The target is a phosphotyrosine protein phosphatase from Gammaproteobacteria.

Target sequence: MRNIIFICSRNQWRSPTGESVWRNHTDLNVRSAGTSPKAKRTVNHKDIIWADVIFVMEEKHKNRLKAQFGKLLEYKDIQVLDIPDEYKYMDDELVKIMQHSVSDYLKL

Starting minibinder sequence: YLEQFLRRNARNGLFMSDERIVRFMERLVRKAGKKGGKRILRILQKILAEYREQGEEENAKMIRVLKIQIDTAKRVLD

The predicted pose of the binder on its target:
């Protein structure tokens, strides 16, 4: 079982879509969070420790995590999906990008 | 790193509408300016050539996305 977390800024559309796409996969435990203190759920130290792979939507999210968590991320696997902030929750295109990009990386 | 970003963006383009591919590339090139836009165009052409070399038929969808991106970048730069 691998622990994966999807992270965007507000945890409203992109990262919850990633969580929903993958939540029922038998080999994965899945979370989502946001980098902003105003996010629906804000990422914390427990999430970082828990995660085997951190999927961020954009490079800026990776930079924010590194600024906030520093050394805790030193050996963490952080993958940038490069998904623009143009999608609502469960947008058909977003779902397909989440399916393809994540399954390719995880070799599923 | 700009090249890796462009490679990921092209792959994501497989699942985007043509209009979204165009709109995103327009914004990217406009933000990059003339010099940055020319660099983007050069990298996209390199990536396209690689996919053609690896197999035009099996990479037809990727090649189509990259052609849309290249045509868009050329239009914005012109």
């Amino acid at each position: 079982m691998r622990n994966i977390i999807f992270i965007c800024s507000r945890n409203q559309w992109r990262s919850p879509t990633g969580e929903s796409v993958w939540r029922n996969h038998t080999d994965l435990n899945v979370r989502s969070a946001g980098t902003s203190p105003k996010a629906k759920r804000t990422v914390n130290h427990k999430d970082i420790i828990w995660a085997d792979v951190i999927f961020v939507m954009e490079e800026k999210h990776k930079n924010r995590l590194k600024a906030q968590f520093g050394k805790l991320l030193e050996y963490k696997d952080i993958q940038v999906l490069d998904i623009p902030d143009e999608y609502k929750y469960m947008d058909d295109e977003l779902v397909k990008i989440m399916q393809h990009s994540v399954s390719d990386y995880l070799k599923l | 790193y700009l090249e890796q970003f462009l490679r990921r963006n092209a792959r994501n383009g497989l699942f985007m509408s043509d209009e979204r591919i165009v709109r995103f590339m327009e914004r990217l090139v406009r933000k990059a300016g003339k010099k940055g836009g020319k660099r983007i165009l050069r990298i996209l052409q390199k990536i396209l050539a690689e996919y053609r070399e690896q197999g035009e038929e099996e990479n037809a969808k990727m090649i189509r996305v990259l052609k849309i991106q290249i045509d868009t970048a050329k239009r914005v730069l012109d």

Every structure and binding outcome here is a computed prediction, and nothing has been measured.

The first variant changes the binder's leucine 14 to phenylalanine, and predicted affinity stays about level with the starting design, our initial baseline. Neither side chain makes steady contact with the target from this spot in helix 1, which probably explains the indifference. Leu14 stays.

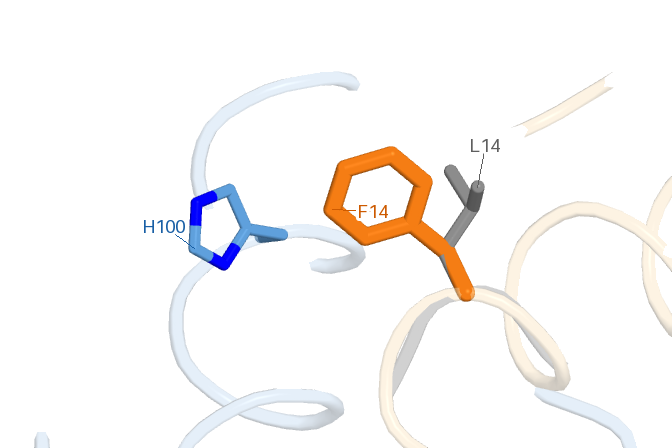
Leucine 14 to phenylalanine near target His100, with the old side chain gray, the new one orange and target residues blue. The close-ups each come from a single predicted structure, whose polar contacts are dashed; the description keeps to bonds found in a majority of the models.

Changing asparagine 9 to valine, also in helix 1, is predicted to be harmless but no improvement. In this setting neither residue engages the target consistently, and the baseline is unchanged.

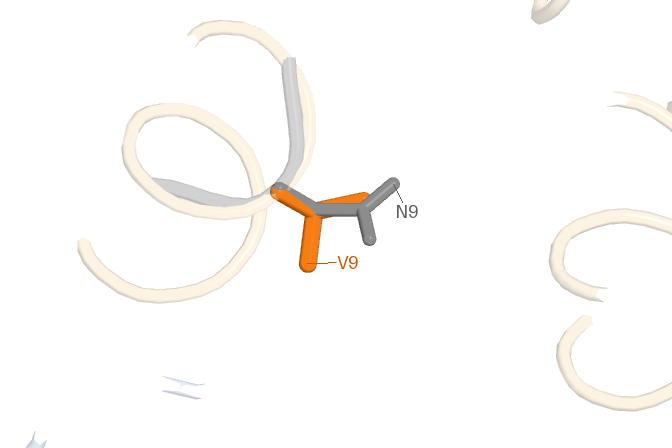
Asparagine 9 to valine, with no target residue near enough to draw.

A variant combining arginine 8 to tryptophan with phenylalanine 15 to leucine is predicted to bind far worse. In the baseline's first helix, Arg8 hydrogen-bonds to the backbone of target Val80 and forms a salt bridge with Asp82, while binder Phe15 rests against target Lys96, Ile97 and His100. The variant cannot be placed reliably on the target, so its contacts are unknown and neither substitution can be blamed alone. Both are left behind.

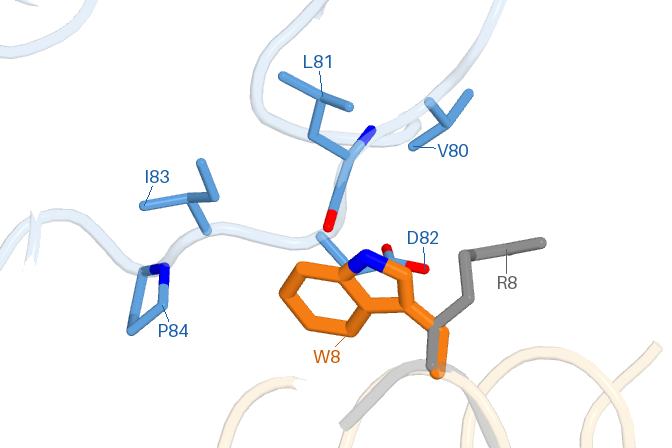
Arginine 8 to tryptophan, overlaid on the baseline pose beside target Val80 through Pro84.

With phenylalanine 15 to tyrosine, predicted affinity holds steady. The new ring covers the same target residues, suggesting room for an added hydroxyl. Binder Arg20 loses its salt bridge to target Glu86 at no evident cost, and Phe15 is retained.

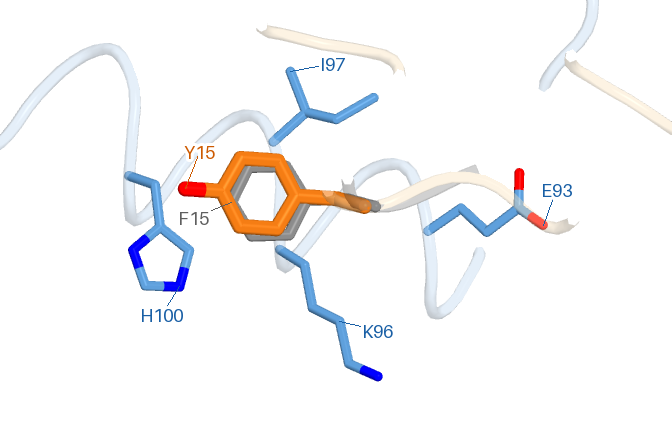
Phenylalanine 15 to tyrosine beside target Glu93, Lys96, Ile97 and His100.

Switching phenylalanine 5 to lysine in helix 1 is predicted to be helpful. The ring merely lies against target Asp82, whereas lysine keeps that contact and adds a salt bridge. Pairing opposite charges is the likely benefit, although other contacts with Asp82 shift: binder Phe24 gains one, while Arg8 loses its packing and Asn12 a hydrogen bond. This variant becomes the baseline.

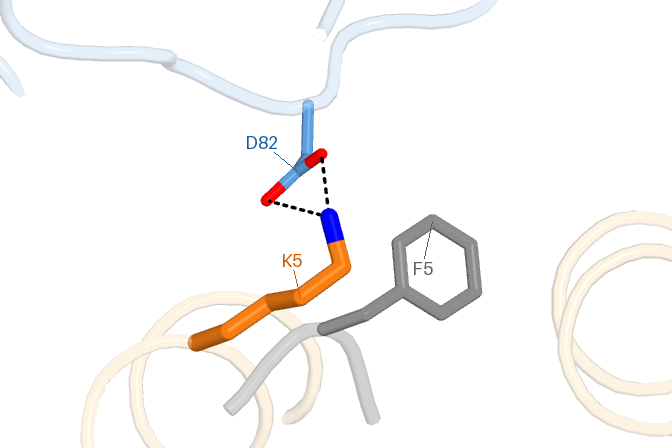
Phenylalanine 5 to lysine beside target Asp82.

When asparagine 12 to phenylalanine accompanies phenylalanine 15 to isoleucine, predicted affinity falls sharply. The first substitution removes the helix 1 amide that hydrogen-bonds to the backbone of target Leu81, and the second swaps a flat ring for a smaller, branched side chain. No dependable pose emerges to help separate their effects, and both are dropped.

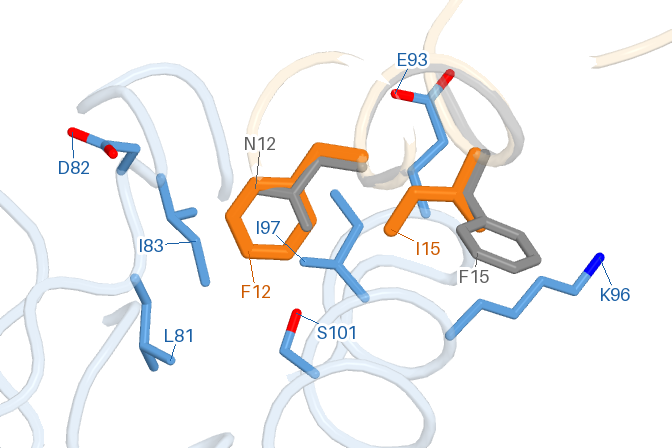
Asparagine 12 to phenylalanine and phenylalanine 15 to isoleucine, overlaid on the baseline pose near target Leu81, Asp82, Lys96 and Ile97.

In helix 2, phenylalanine 24 to isoleucine together with arginine 27 to lysine is predicted to be harmless. Binder Ile24 still reaches target Pro84 but not Asp82, and binder Lys27 does not maintain arginine's salt bridge to target Glu86. These contacts may be dispensable, or offset as binder Asn12 regains its bond to the Asp82 backbone. The baseline stands.

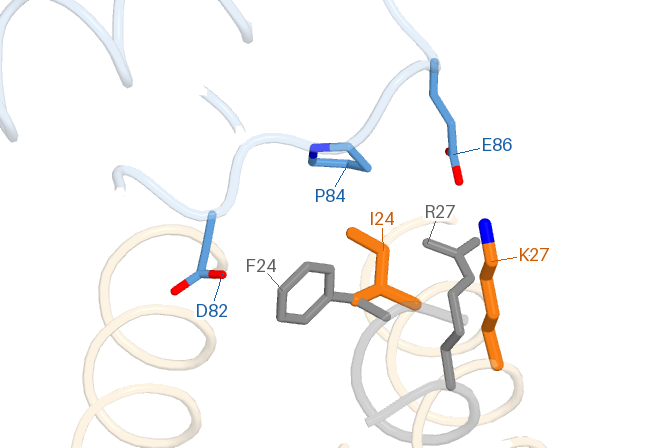
Phenylalanine 24 to isoleucine and arginine 27 to lysine near target Asp82, Pro84 and Glu86.

Pairing arginine 8 to methionine with asparagine 9 to tyrosine is predicted to be harmful. Binder Met8 still touches target Leu81 but cannot reproduce arginine's bond to the Val80 backbone or its salt bridge with Asp82. Binder Tyr9 adds a hydrogen bond to Asp82, while Asn12 loses its own to Leu81. The new bond apparently fails to cover the losses, and the pair is set aside.

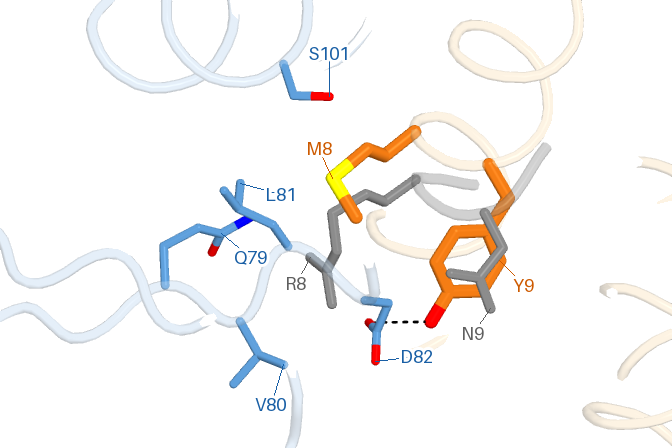
Arginine 8 to methionine and asparagine 9 to tyrosine near target Val80, Leu81 and Asp82.

On its own, arginine 8 to valine lowers predicted affinity. The short, uncharged side chain only grazes target Val80 and Leu81, with neither of arginine's polar interactions. This single substitution suggests that reach and polar chemistry matter here, so Arg8 stays.

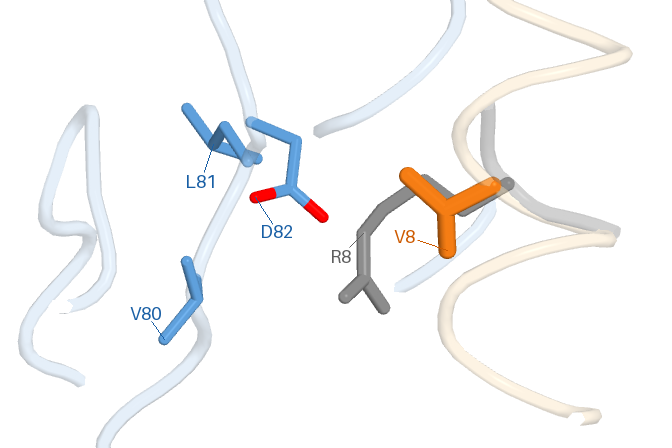
Arginine 8 to valine beside target Val80, Leu81 and Asp82.

The variant carrying only asparagine 12 to phenylalanine is predicted to bind far worse. A bulky ring cannot replace the amide's hydrogen bond to the backbone of target Leu81, and no reliable pose is found. This substitution is therefore enough to account for the earlier result with binder Ile15, which tells us little about isoleucine itself. The baseline keeps Asn12.

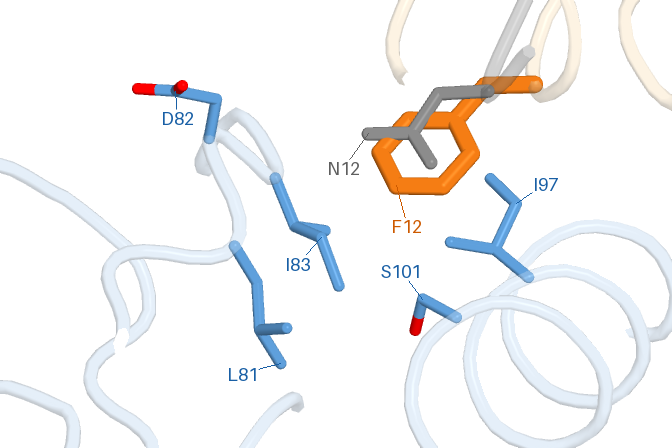
Asparagine 12 to phenylalanine among target Leu81, Asp82, Ile83, Ile97 and Ser101.

Changing methionine 16 to leucine, in the loop after helix 1, is predicted to be very harmful. Methionine nestles against target Pro84 and Ile97, whereas the leucine variant has no trustworthy placement. Both residues are hydrophobic, so shape is the likelier issue: a flexible, unbranched chain may fit where a forked one cannot. Met16 remains.

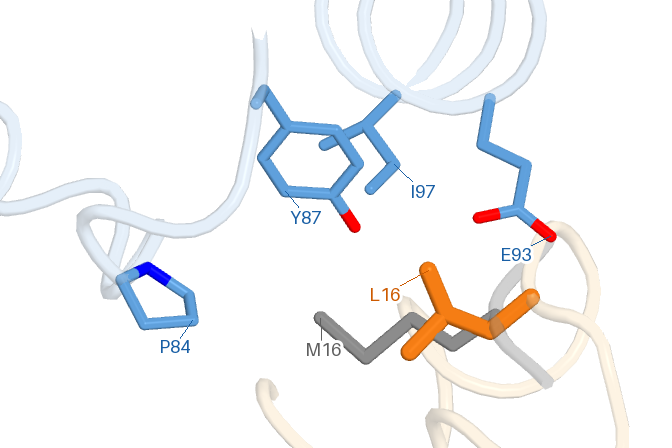
Methionine 16 to leucine among target Pro84, Tyr87, Glu93 and Ile97.

With arginine 20 to leucine in helix 2, predicted affinity falls. Leucine still lies against target Glu86 and Tyr87, but gives up the salt bridges to Glu86 and Glu93 and a hydrogen bond to the Glu86 backbone. Packing alone seems insufficient in this acidic patch, and the substitution is discarded.

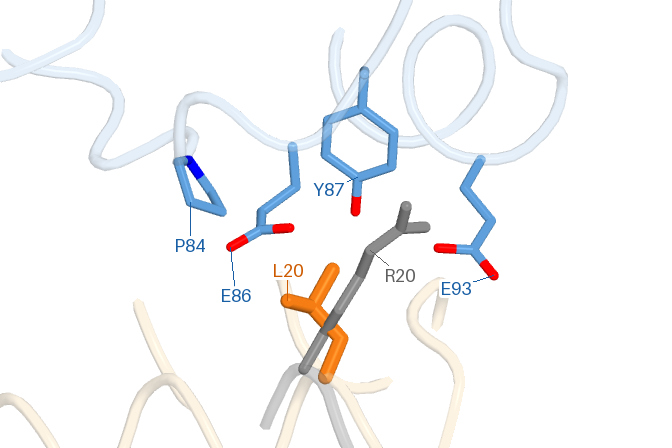
Arginine 20 to leucine near target Pro84, Glu86, Tyr87 and Glu93.

Taking lysine 5 to glycine gives a variant predicted to bind worse. Without a side chain, the position loses its salt bridge and scarcely reaches target Asp82. That supports a role for the charge, though glycine may also loosen helix 1. Lys5 is kept.

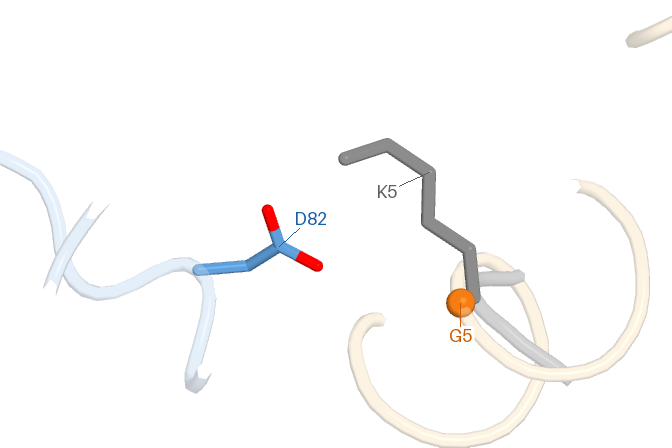
Lysine 5 to glycine beside target Asp82.

Combining phenylalanine 15 to tyrosine with methionine 16 to phenylalanine makes predicted affinity fall steeply. The original pair flanks target Ile97, and the variant yields no credible pose. Because tyrosine alone is tolerated on the starting design, suspicion falls on the rigid ring at position 16, although that substitution is not tested separately. Neither is adopted.

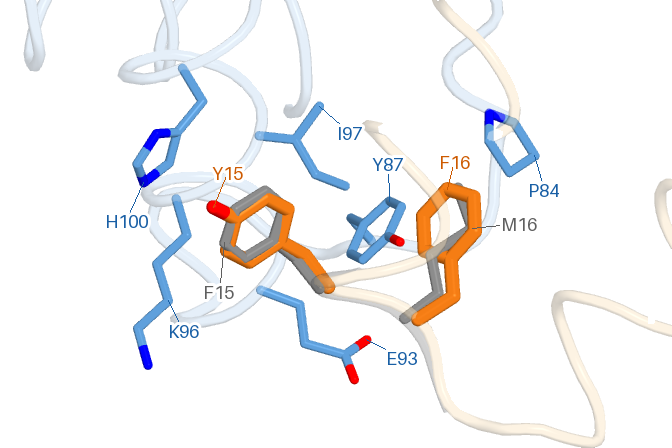
Phenylalanine 15 to tyrosine and methionine 16 to phenylalanine near target Pro84, Tyr87, Ile97 and His100.

Phenylalanine 15 to valine, made alongside arginine 23 to lysine in helix 2, is predicted to be very harmful. Binder Val15 contacts target Lys96 and Ile97 but falls short of His100, while binder Lys23 only brushes target Glu86, where arginine forms a salt bridge. Binder Met16 also loses contact with target Pro84. Either substitution could contribute, and the baseline keeps both original residues.

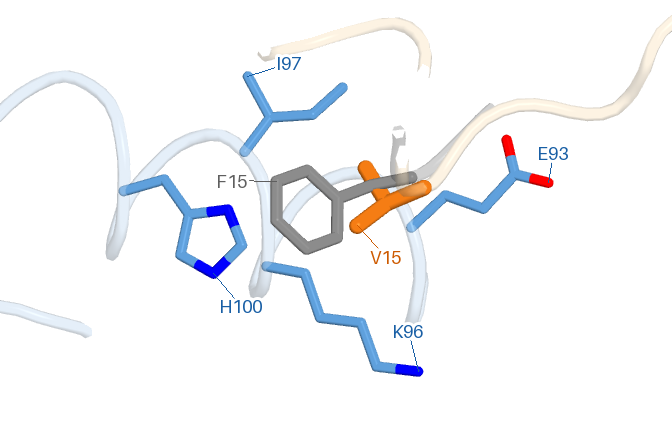
Phenylalanine 15 to valine beside target Glu93, Lys96, Ile97 and His100.

A variant joining asparagine 9 to valine with phenylalanine 24 to asparagine is predicted to bind better. Binder Val9 settles against target Asp82, which Asn9 hardly reaches, while Asn24 gives up the ring's contact with Asp82 and only skims target Pro84. Elsewhere, binder Asn12 recovers its bond to the Asp82 backbone, and Arg20 gains a salt bridge to target Asp91. Valine alone is neutral on the starting design, but the background differs here, so the credit belongs to the pair. Both enter the baseline.

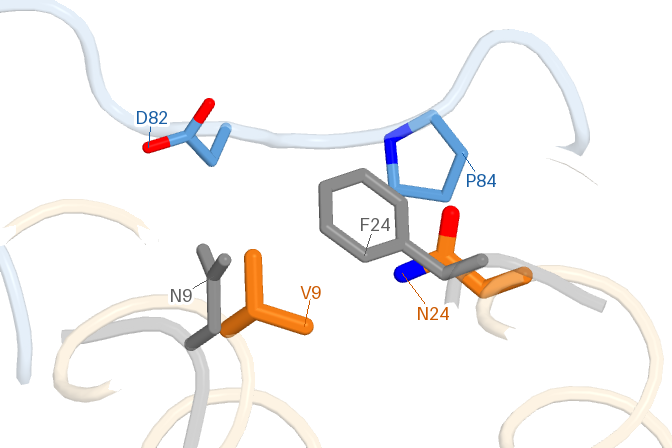
Asparagine 9 to valine and phenylalanine 24 to asparagine near target Asp82 and Pro84.

With arginine 20 to lysine, predicted affinity rises. Lysine keeps the salt bridge to target Glu93 and lies along Glu86 and Tyr87, but lacks arginine's bridges to Glu86 and Asp91 and its backbone hydrogen bond. The contacts do not explain the gain, though lysine, unlike leucine, preserves the positive charge. Lys20 is carried forward.

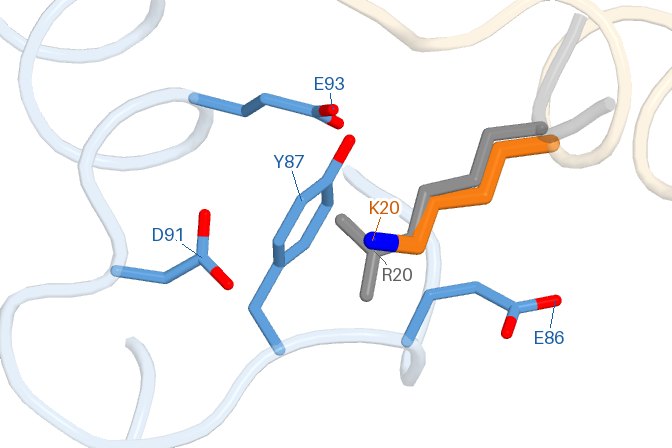
Arginine 20 to lysine among target Glu86, Tyr87, Asp91 and Glu93.

A variant with both arginine 8 to methionine and asparagine 12 to aspartate is predicted to bind far worse. In the baseline, these two binder residues hydrogen-bond to the target backbone from Val80 to Asp82, and Arg8 also pairs with the charge of Asp82. Methionine lacks arginine's polar tip, while aspartate trades a hydrogen-bond donor for a negative charge that Asp82 may repel. The variant's position on the target is too uncertain to check either idea or divide the blame, and neither substitution is kept.

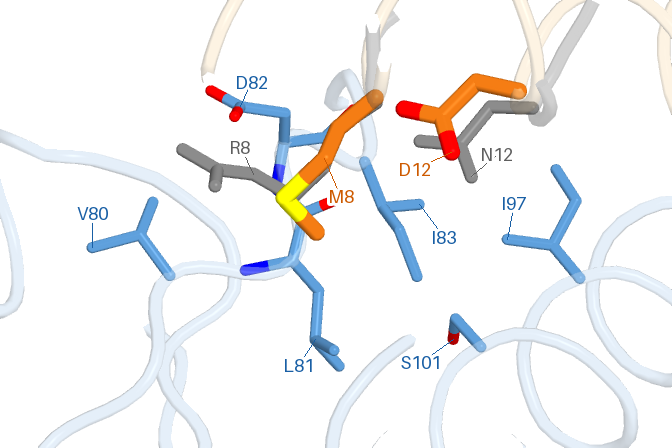
Arginine 8 to methionine and asparagine 12 to aspartate, overlaid on the baseline pose near target Val80, Leu81, Asp82 and Ile97.

Changing asparagine 24 to methionine leaves predicted affinity about the same. Asparagine contacts target Pro84 in the current baseline, and methionine extends to Asp82 as well, while binder Arg8 gains packing against target Val80 and Leu81. Extra contact evidently need not help, and Asn24 stays.

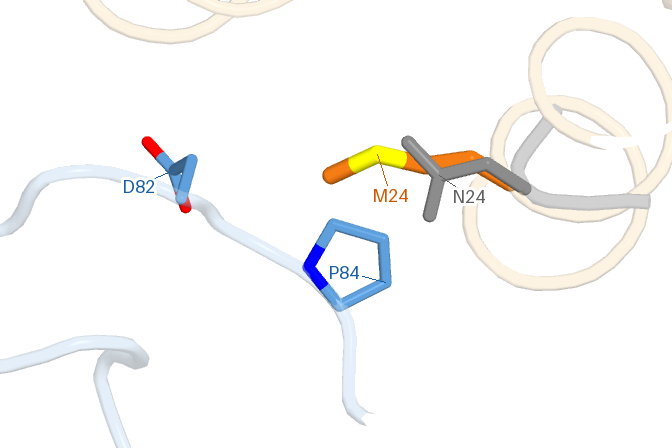
Asparagine 24 to methionine beside target Asp82 and Pro84.

The best design overall carries phenylalanine 5 to lysine, asparagine 9 to valine, arginine 20 to lysine and phenylalanine 24 to asparagine. It is predicted to bind far better than the starting design, and its interface is modelled with confidence.

Final minibinder sequence: YLEQKLRRVARNGLFMSDEKIVRNMERLVRKAGKKGGKRILRILQKILAEYREQGEEENAKMIRVLKIQIDTAKRVLD

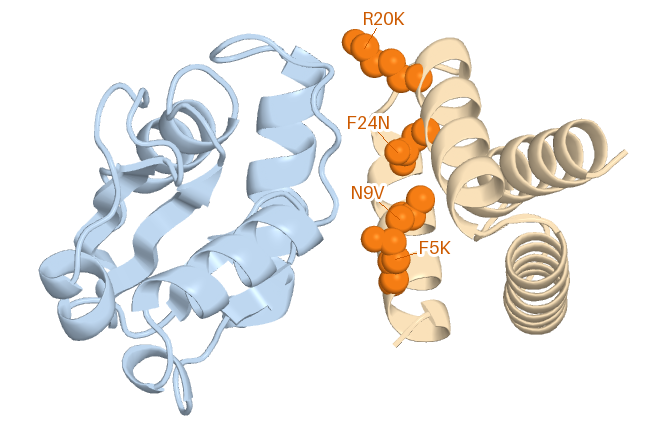
The whole final complex, with the target pale blue, the binder pale orange and the side chains that differ from the start shown as orange spheres.

Taken together, the predictions favor a binder that meets the target's acidic residues with positive charge, hydrogen-bonds to its backbone from Val80 to Asp82, and covers its Ile97 with well-fitted hydrophobic side chains. In the binder's first helix, that means lysine at position 5 and arginine at 8 to pair with target Asp82, with Arg8 and the small, neutral amide of Asn12 supplying the backbone bonds. Binder position 15 appears to want an aromatic ring, phenylalanine or tyrosine, that spans target Lys96, Ile97 and His100. Position 16 favors flexible methionine against Ile97, and beside it the backbone of binder Ser17, a residue never varied, bonds to target Glu93.

In helix 2, the predictions favor a positive residue at position 20 facing target Glu93, with lysine ahead of arginine. Binder Arg23 and Arg27 both pair with target Glu86, although the bridge from 27 seems expendable. Positions 14 and 24 tolerate the alternatives tried, and valine at 9 is predicted to help when it arrives with asparagine at 24. The changes to avoid are removing the positive charge at 5, 8 or 20, placing a bulky ring at 12, and putting branched leucine at 16. An acid at 12, a smaller aliphatic residue at 15 and a ring at 16 also look risky, though each appears only alongside another substitution.